Target, the Toprim domain of recombination protein RecR from Gloeothece citriformis: QTLCVVADSRDVIALEKTREYQGKYHVLGGVISPMDGIGPEQLNISPLVRRVSQHQIKEVILAISPSVEGETTTLYVGQLLKPFTKVTRIAFGLP

Starting nanobody (VHH): EVQLVESGGGVVQPGGSLRLSCVASRISFPLLLMAWYRQTPGNQRDWLATILLSGRTKYADSVKGRFTVSRDNAKNTVYLQMNSLRPEDTALYYCRDFLNGYWGQGTLVTVSS

Structure prediction before any mutation:
Amino acid sequence: QTLCVVADSRDVIALEKTREYQGKYHVLGGVISPMDGIGPEQLNISPLVRRVSQHQIKEVILAISPSVEGETTTLYVGQLLKPFTKVTRIAFGLP
Amino acid sequence: EVQLVESGGGVVQPGGSLRLSCVASRISFPLLLMAWYRQTPGNQRDWLATILLSGRTKYADSVKGRFTVSRDNAKNTVYLQMNSLRPEDTALYYCRDFLNGYWGQGTLVTVSS
């Protein structure tokens, strides 16, 4: 089973339109942002780790935009998931 | 548990410059995101700048072009270069390990004529 992690539900819509991915999604509800005071505890990161650890998720694809906030979120989530599953990143929004 | 110590604060004239340092010790998790904040009496701490382990940065509009954040990962030190200082930059300046929620004790910057 493969899981695609996105920041926002609108990203699910965008990825569905590409028709390049047929698996399930996990929506974080935002990105880590010191500017906005949004830390990891305010996002659906703990539920993601629980979901991955409790199910046989063979791969997690991180599809988060490459802003400073997005890069932080990708790196943090990736480090938390490494013990449980293969983690890959879509080259989303890169030139 | 990480410990953060800021230094480099002091009194400076308007238009002057200061360089702040934040030395991290007791590190058990990579310092992926370090940030600088400042606080004036009676107000919340305001975010000023972010620097990632990679060196990638972001700035608040109020300091963009005047302040530069940098880091020396070999020394576990983050710097804030403050140029063209104004009286409204007077504040207690903090560094923060954002992902782990740790703050330094702050260093005072006073800009006065």

The site comprises target residues P34, M35, P40, V68, E69, E71, T72, Y76 and Q79 in helices, and I32, S33, G37, I38, G39, P66 and S67 in loops. Numbering is sequential along each chain, not by an antibody scheme. All structures and binding outcomes here are computed, not measured. Each variant is compared with the template, the best design up to that point, and edits always refer to the binder.

## Variant 1: F29L/L32Y

Of the template and the F29L/L32Y variant, the template is predicted to bind far better. In its CDR1, F29 grazes target Q79 and L32 rests against target Y76. The variant cannot be placed reliably on the target, so no new contacts explain the loss.

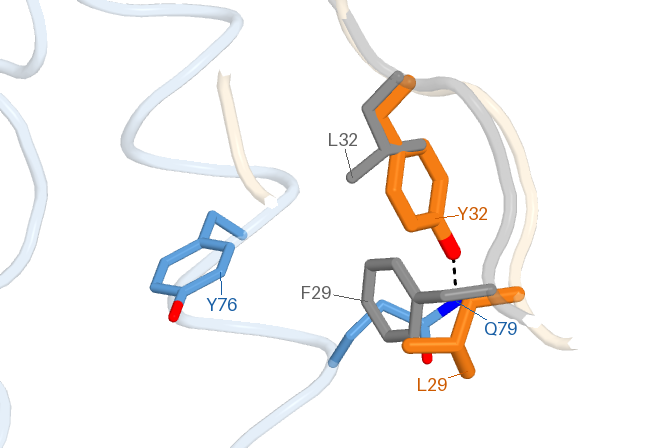
F29L and L32Y near target Y76 and Q79, with old side chains in gray, new ones in orange and target residues in blue. In every panel, a dashed line is a polar contact in that particular model; some don't hold up in repeat predictions, and the text doesn't count them.

## Variant 2: L52F/F98M

L52F/F98M is very harmful to predicted binding. L52 in CDR2 lies against target V68 and E71, while F98 in CDR3 covers target I32, S33, P34, I38 and G39. No dependable complex emerges; added bulk at 52 or loss of the flat ring at 98 could be responsible.

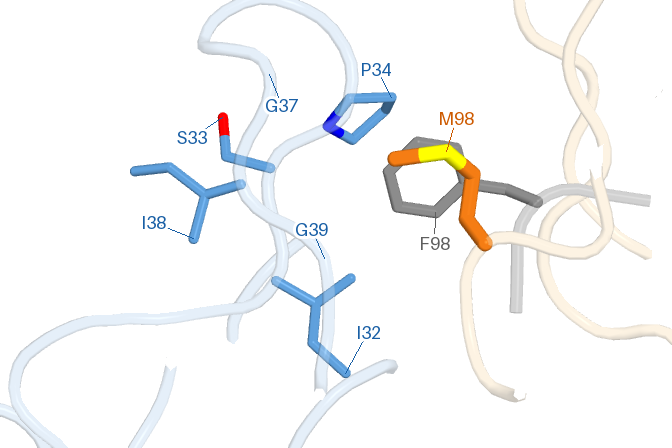
F98M beside target I32, S33, P34 and G37 to G39.

## Variant 3: L32E/R56Y

For L32E/R56Y, we expect much weaker binding than the template's. R56 in CDR2 hydrogen-bonds to the backbone of target P66, touches V68 and forms a salt bridge with E71. Tyrosine removes that positive charge, and E32 replaces a nonpolar partner of target Y76 with an acid. Either might matter, but the variant's placement is too uncertain to tell.

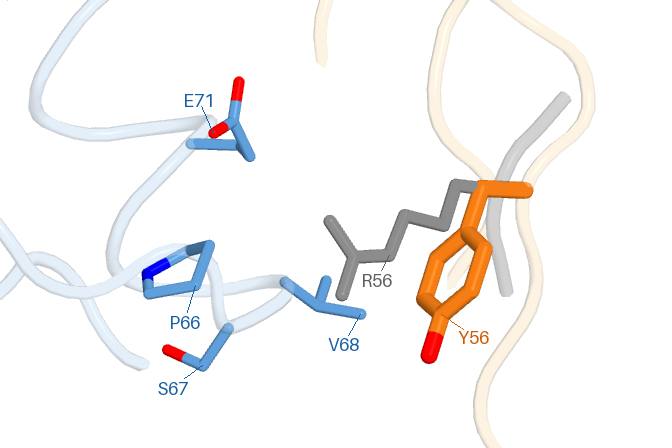
R56Y beside target P66, S67, V68 and E71.

## Variant 4: T50E/R56L

Swapping in T50E/R56L leaves predicted binding about equal, and the template stays. In CDR2, T50 only brushes target P34 and V68, whereas E50 sits against P34. L56 retains just a faint contact with target E71. Binder L52 and K58 also lose target V68, and S54 loses its hydrogen bond to E71. The contacts do not explain why these losses are tolerated.

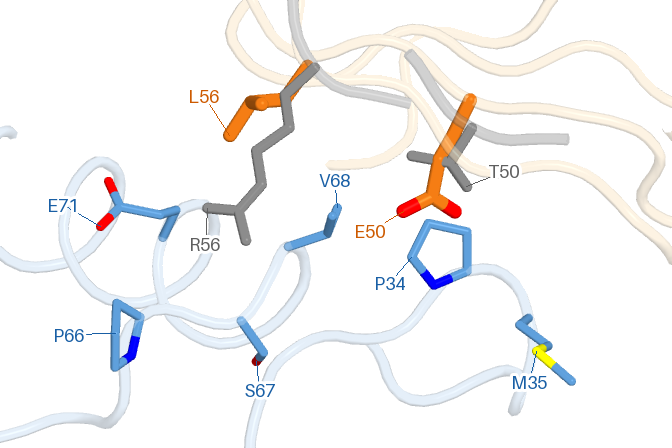
T50E and R56L among target P34, M35, P66, V68 and E71.

## Variant 5: L33V/K58R

Between the template and L33V/K58R, the prediction strongly favors the template. L33 in CDR1 contacts target P34 and T72; K58 in CDR2 contacts V68 and forms a salt bridge with E69. Valine has less reach and arginine a broader charged tip, but without a credible model of the complex neither can be singled out.

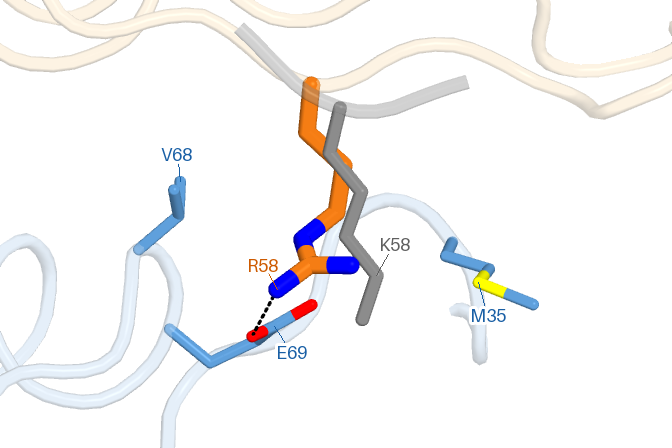
K58R beside target M35, V68 and E69.

## Variant 6: S54K/F98W

S54K/F98W greatly impairs modelled binding. S54 in CDR2 hydrogen-bonds to target E71, and F98 lies along the target stretch from I32 to G39. Both replacements are larger and may crowd the interface, although the variant finds no well-defined position in which to check this.

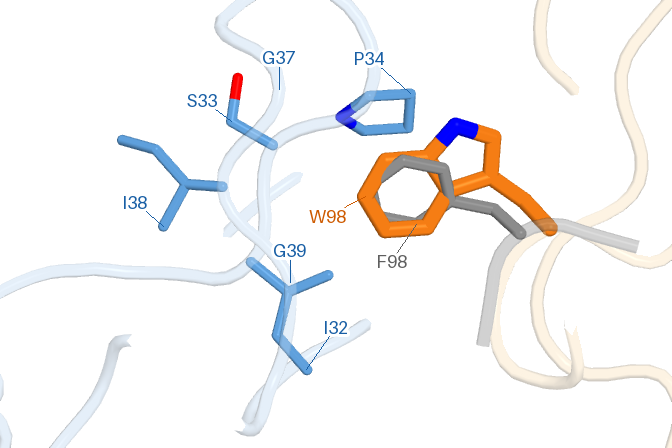
F98W beside target I32, S33, P34 and G37 to G39.

## Variant 7: L33M/F98M

We expect L33M/F98M to bind far more weakly than the template. Flexible methionines replace the leucine at target P34 and T72 and the ring at target I32 to G39, and the binding mode becomes uncertain. F98M is shared with variant 2, which suggests, without proving, that the ring matters.

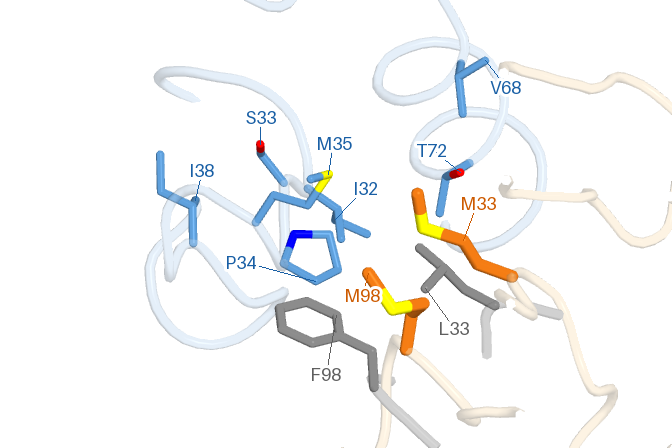
L33M and F98M near target I32, P34, I38 and T72.

## Variant 8: P30A/R56H

Introducing P30A/R56H gives a much weaker predicted binder, again without a trustworthy placement. P30 in CDR1 only skims target Q79, though proline may help shape the loop. Histidine is shorter than R56 and mostly uncharged, so it is unlikely to reproduce the bonds to target P66 and E71. Variant 4 tolerates their loss, however, so this is an incomplete explanation.

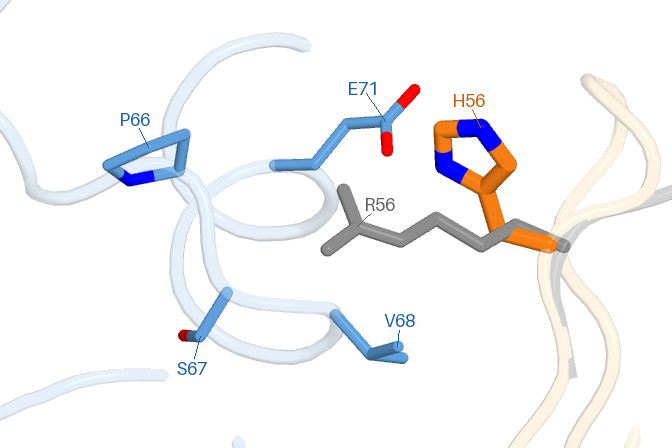
R56H beside target P66, S67, V68 and E71.

## Variant 9: L52I/K58N

Of the template and L52I/K58N, the better predicted binder is the variant, which becomes the template. I52 keeps leucine's contacts with target V68 and E71. N58 still touches V68 and exchanges the salt bridge to E69 for a hydrogen bond. Isoleucine's branching may fit this helix better, but the edits are not tested separately.

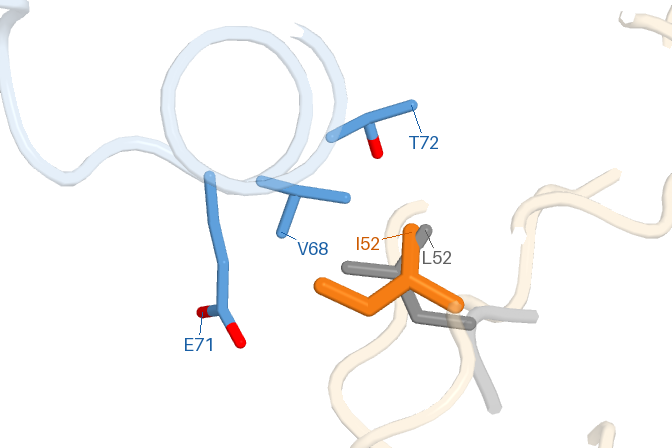
L52I beside target V68, E71 and T72.

## Variant 10: S28T

For predicted binding, S28T is inconsequential and is not kept. Neither serine nor threonine at this CDR1 position makes lasting contact with the target. Binder F29 gains a contact with target Y76, with no evident benefit.

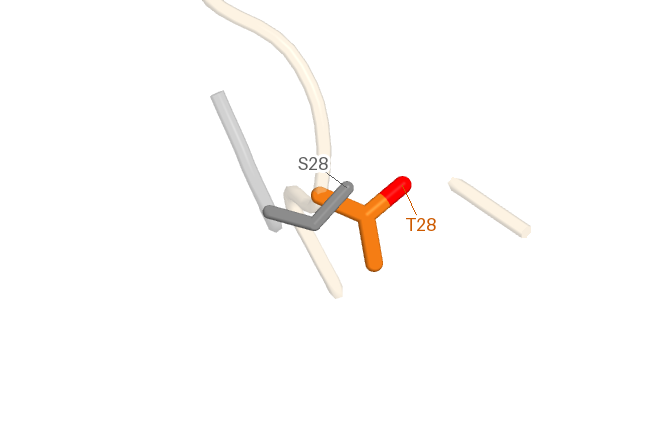
S28T, with no target residue close enough to be drawn.

## Variant 11: T50E/S54R

For T50E/S54R, we expect weaker binding than the template's. R54 turns serine's hydrogen bond with target E71 into a salt bridge. E50 sits more firmly against target P34 than threonine does, but brings its negative charge close to E69. Repulsion may contribute here, though T50E is tolerated alongside R56L, where that close approach is not seen.

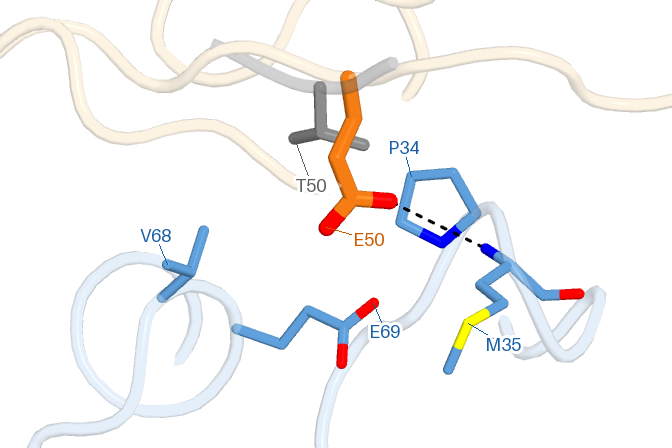
T50E beside target P34, M35, V68 and E69.

## Variant 12: L99I

Swapping in L99I yields a stronger predicted binder and a new template. Both side chains at this CDR3 position contact target I32, P40 and Y76. The gain belongs to this edit alone, yet the partners are unchanged; the more constrained isoleucine may simply fit this hydrophobic patch better.

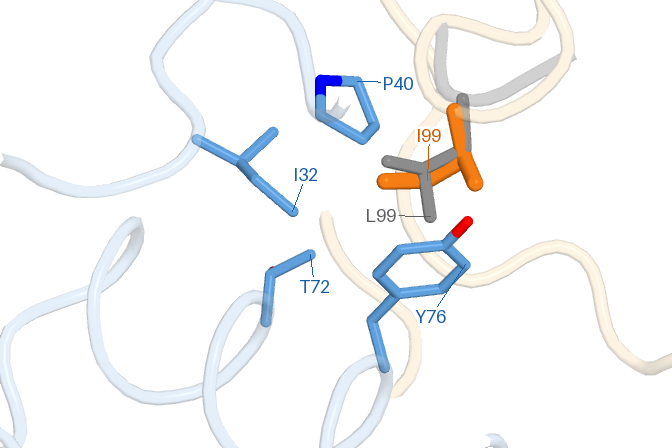
L99I among target I32, P40, T72 and Y76.

## Variant 13: S54R/R56S

Of the template and S54R/R56S, the template is by far the better predicted binder. R54 forms a salt bridge with target E71, but S56 gives up the bonds to E71 and the P66 backbone and only grazes V68. Moving the arginine apparently does not preserve its contribution, even though E71 remains paired.

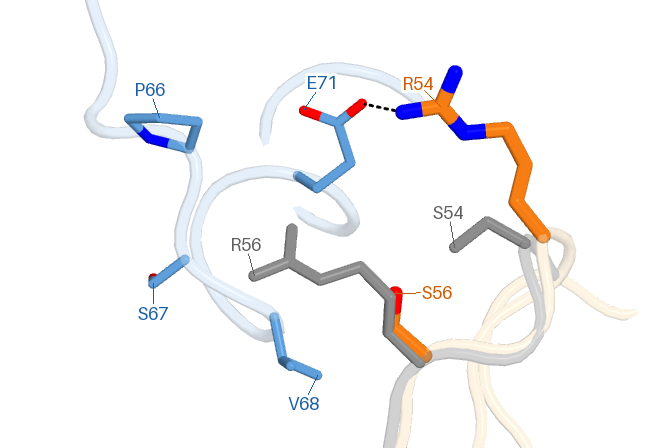
S54R and R56S beside target P66, S67, V68 and E71.

## Variant 14: L33M/N58K

L33M/N58K is beneficial to predicted binding, and both edits are carried forward. M33 keeps the contacts with target P34 and T72. K58 restores the salt bridge to E69, while losing asparagine's contact with V68. Binder A35 now reaches target P34, and I99 loses P40. Either edit could supply the gain, but methionine is evidently acceptable at 33, which points further toward F98M in variant 7.

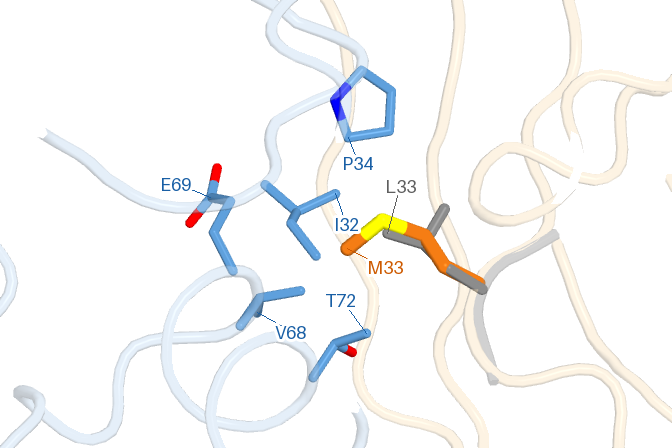
L33M among target I32, P34, V68, E69 and T72.

## Variant 15: I52S/F98Y

We expect I52S/F98Y to bind on par with the template, which is retained. S52 still touches target V68 and now hydrogen-bonds to E71. Y98 adds hydrogen bonds to the backbone of target S33 and I38, but loses G37 and G39. Binder L32 gains a backbone hydrogen bond to target T72 and a contact with L75, M33 reaches V68, and A35 loses P34. The new polar bonds may merely offset lost packing.

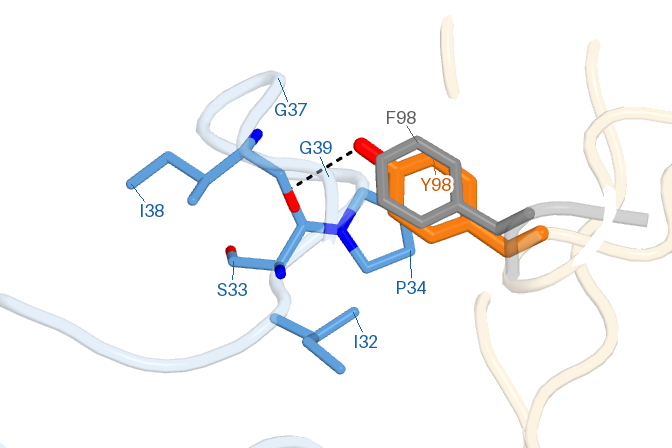
F98Y beside target I32, S33, P34 and G37 to G39.

## Variant 16: R56Y/I99L

Swapping in R56Y/I99L leaves a far weaker predicted binder with no reliable orientation on the target. It removes arginine's bonds to target P66 and E71, and undoes the favorable isoleucine at target I32 and Y76. Earlier templates bind in the models with L99, so R56Y, also present in variant 3, is the likelier main cause.

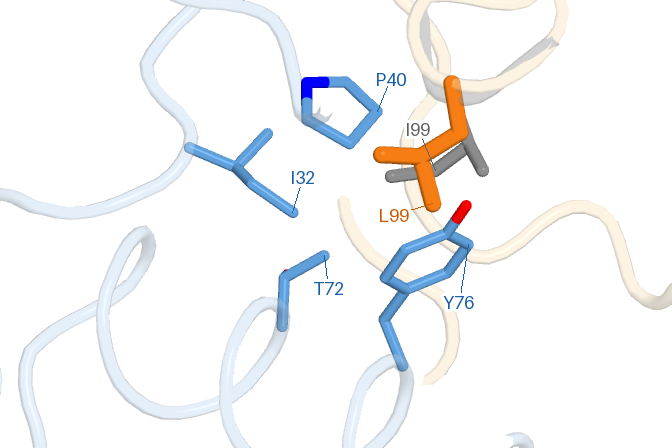
I99L among target I32, P40, T72 and Y76.

## Final design and target preferences

The best design is variant 14, which differs from the start by L33M/L52I/L99I. Its predicted binding is far better than the start's, and its interface is modelled with confidence.

Final sequence: EVQLVESGGGVVQPGGSLRLSCVASRISFPLLMMAWYRQTPGNQRDWLATIILSGRTKYADSVKGRFTVSRDNAKNTVYLQMNSLRPEDTALYYCRDFINGYWGQGTLVTVSS

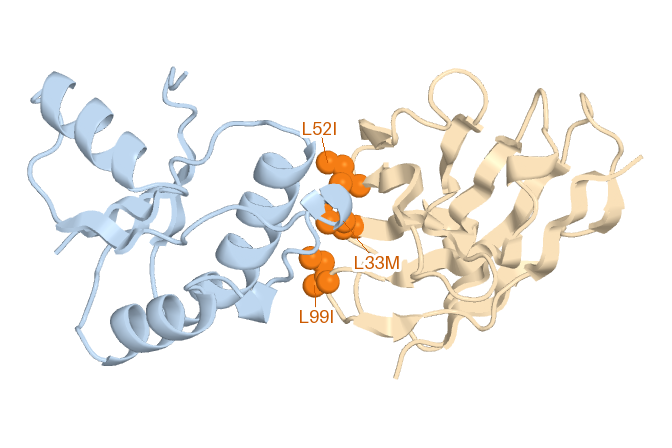
The final complex, with the target in pale blue, the binder in pale orange and the L33M, L52I and L99I side chains as orange spheres.

The predictions favor a hydrophobic cover over one side of the site. Binder F98 spans target I32 to P34 and G37 to G39, and a six-membered aromatic ring appears to suit it, since tyrosine is tolerated alongside I52S. Isoleucine is preferred to leucine at 99, against target I32 and Y76. L32 also meets Y76, while M33, A35, T50 and framework W47 surround target P34.

On the acidic helix, they favor compact side chains and hydrogen-bond donors from CDR2: I52 against target V68 and E71, S54 bonded to E71, R56 bridging E71 and the P66 backbone, and lysine or asparagine at 58 facing E69.

The changes to avoid are methionine or tryptophan at 98, long basic residues at 54, tyrosine, histidine or serine at 56, and tyrosine or glutamate at 32. L52F, L33V and K58R are also suspect. All appear only in paired edits, so each caution is an inference. Extra hydrogen bonds or salt bridges do not reliably improve predicted binding, whereas every improved variant includes a modest reshaping of a hydrophobic side chain already at the interface.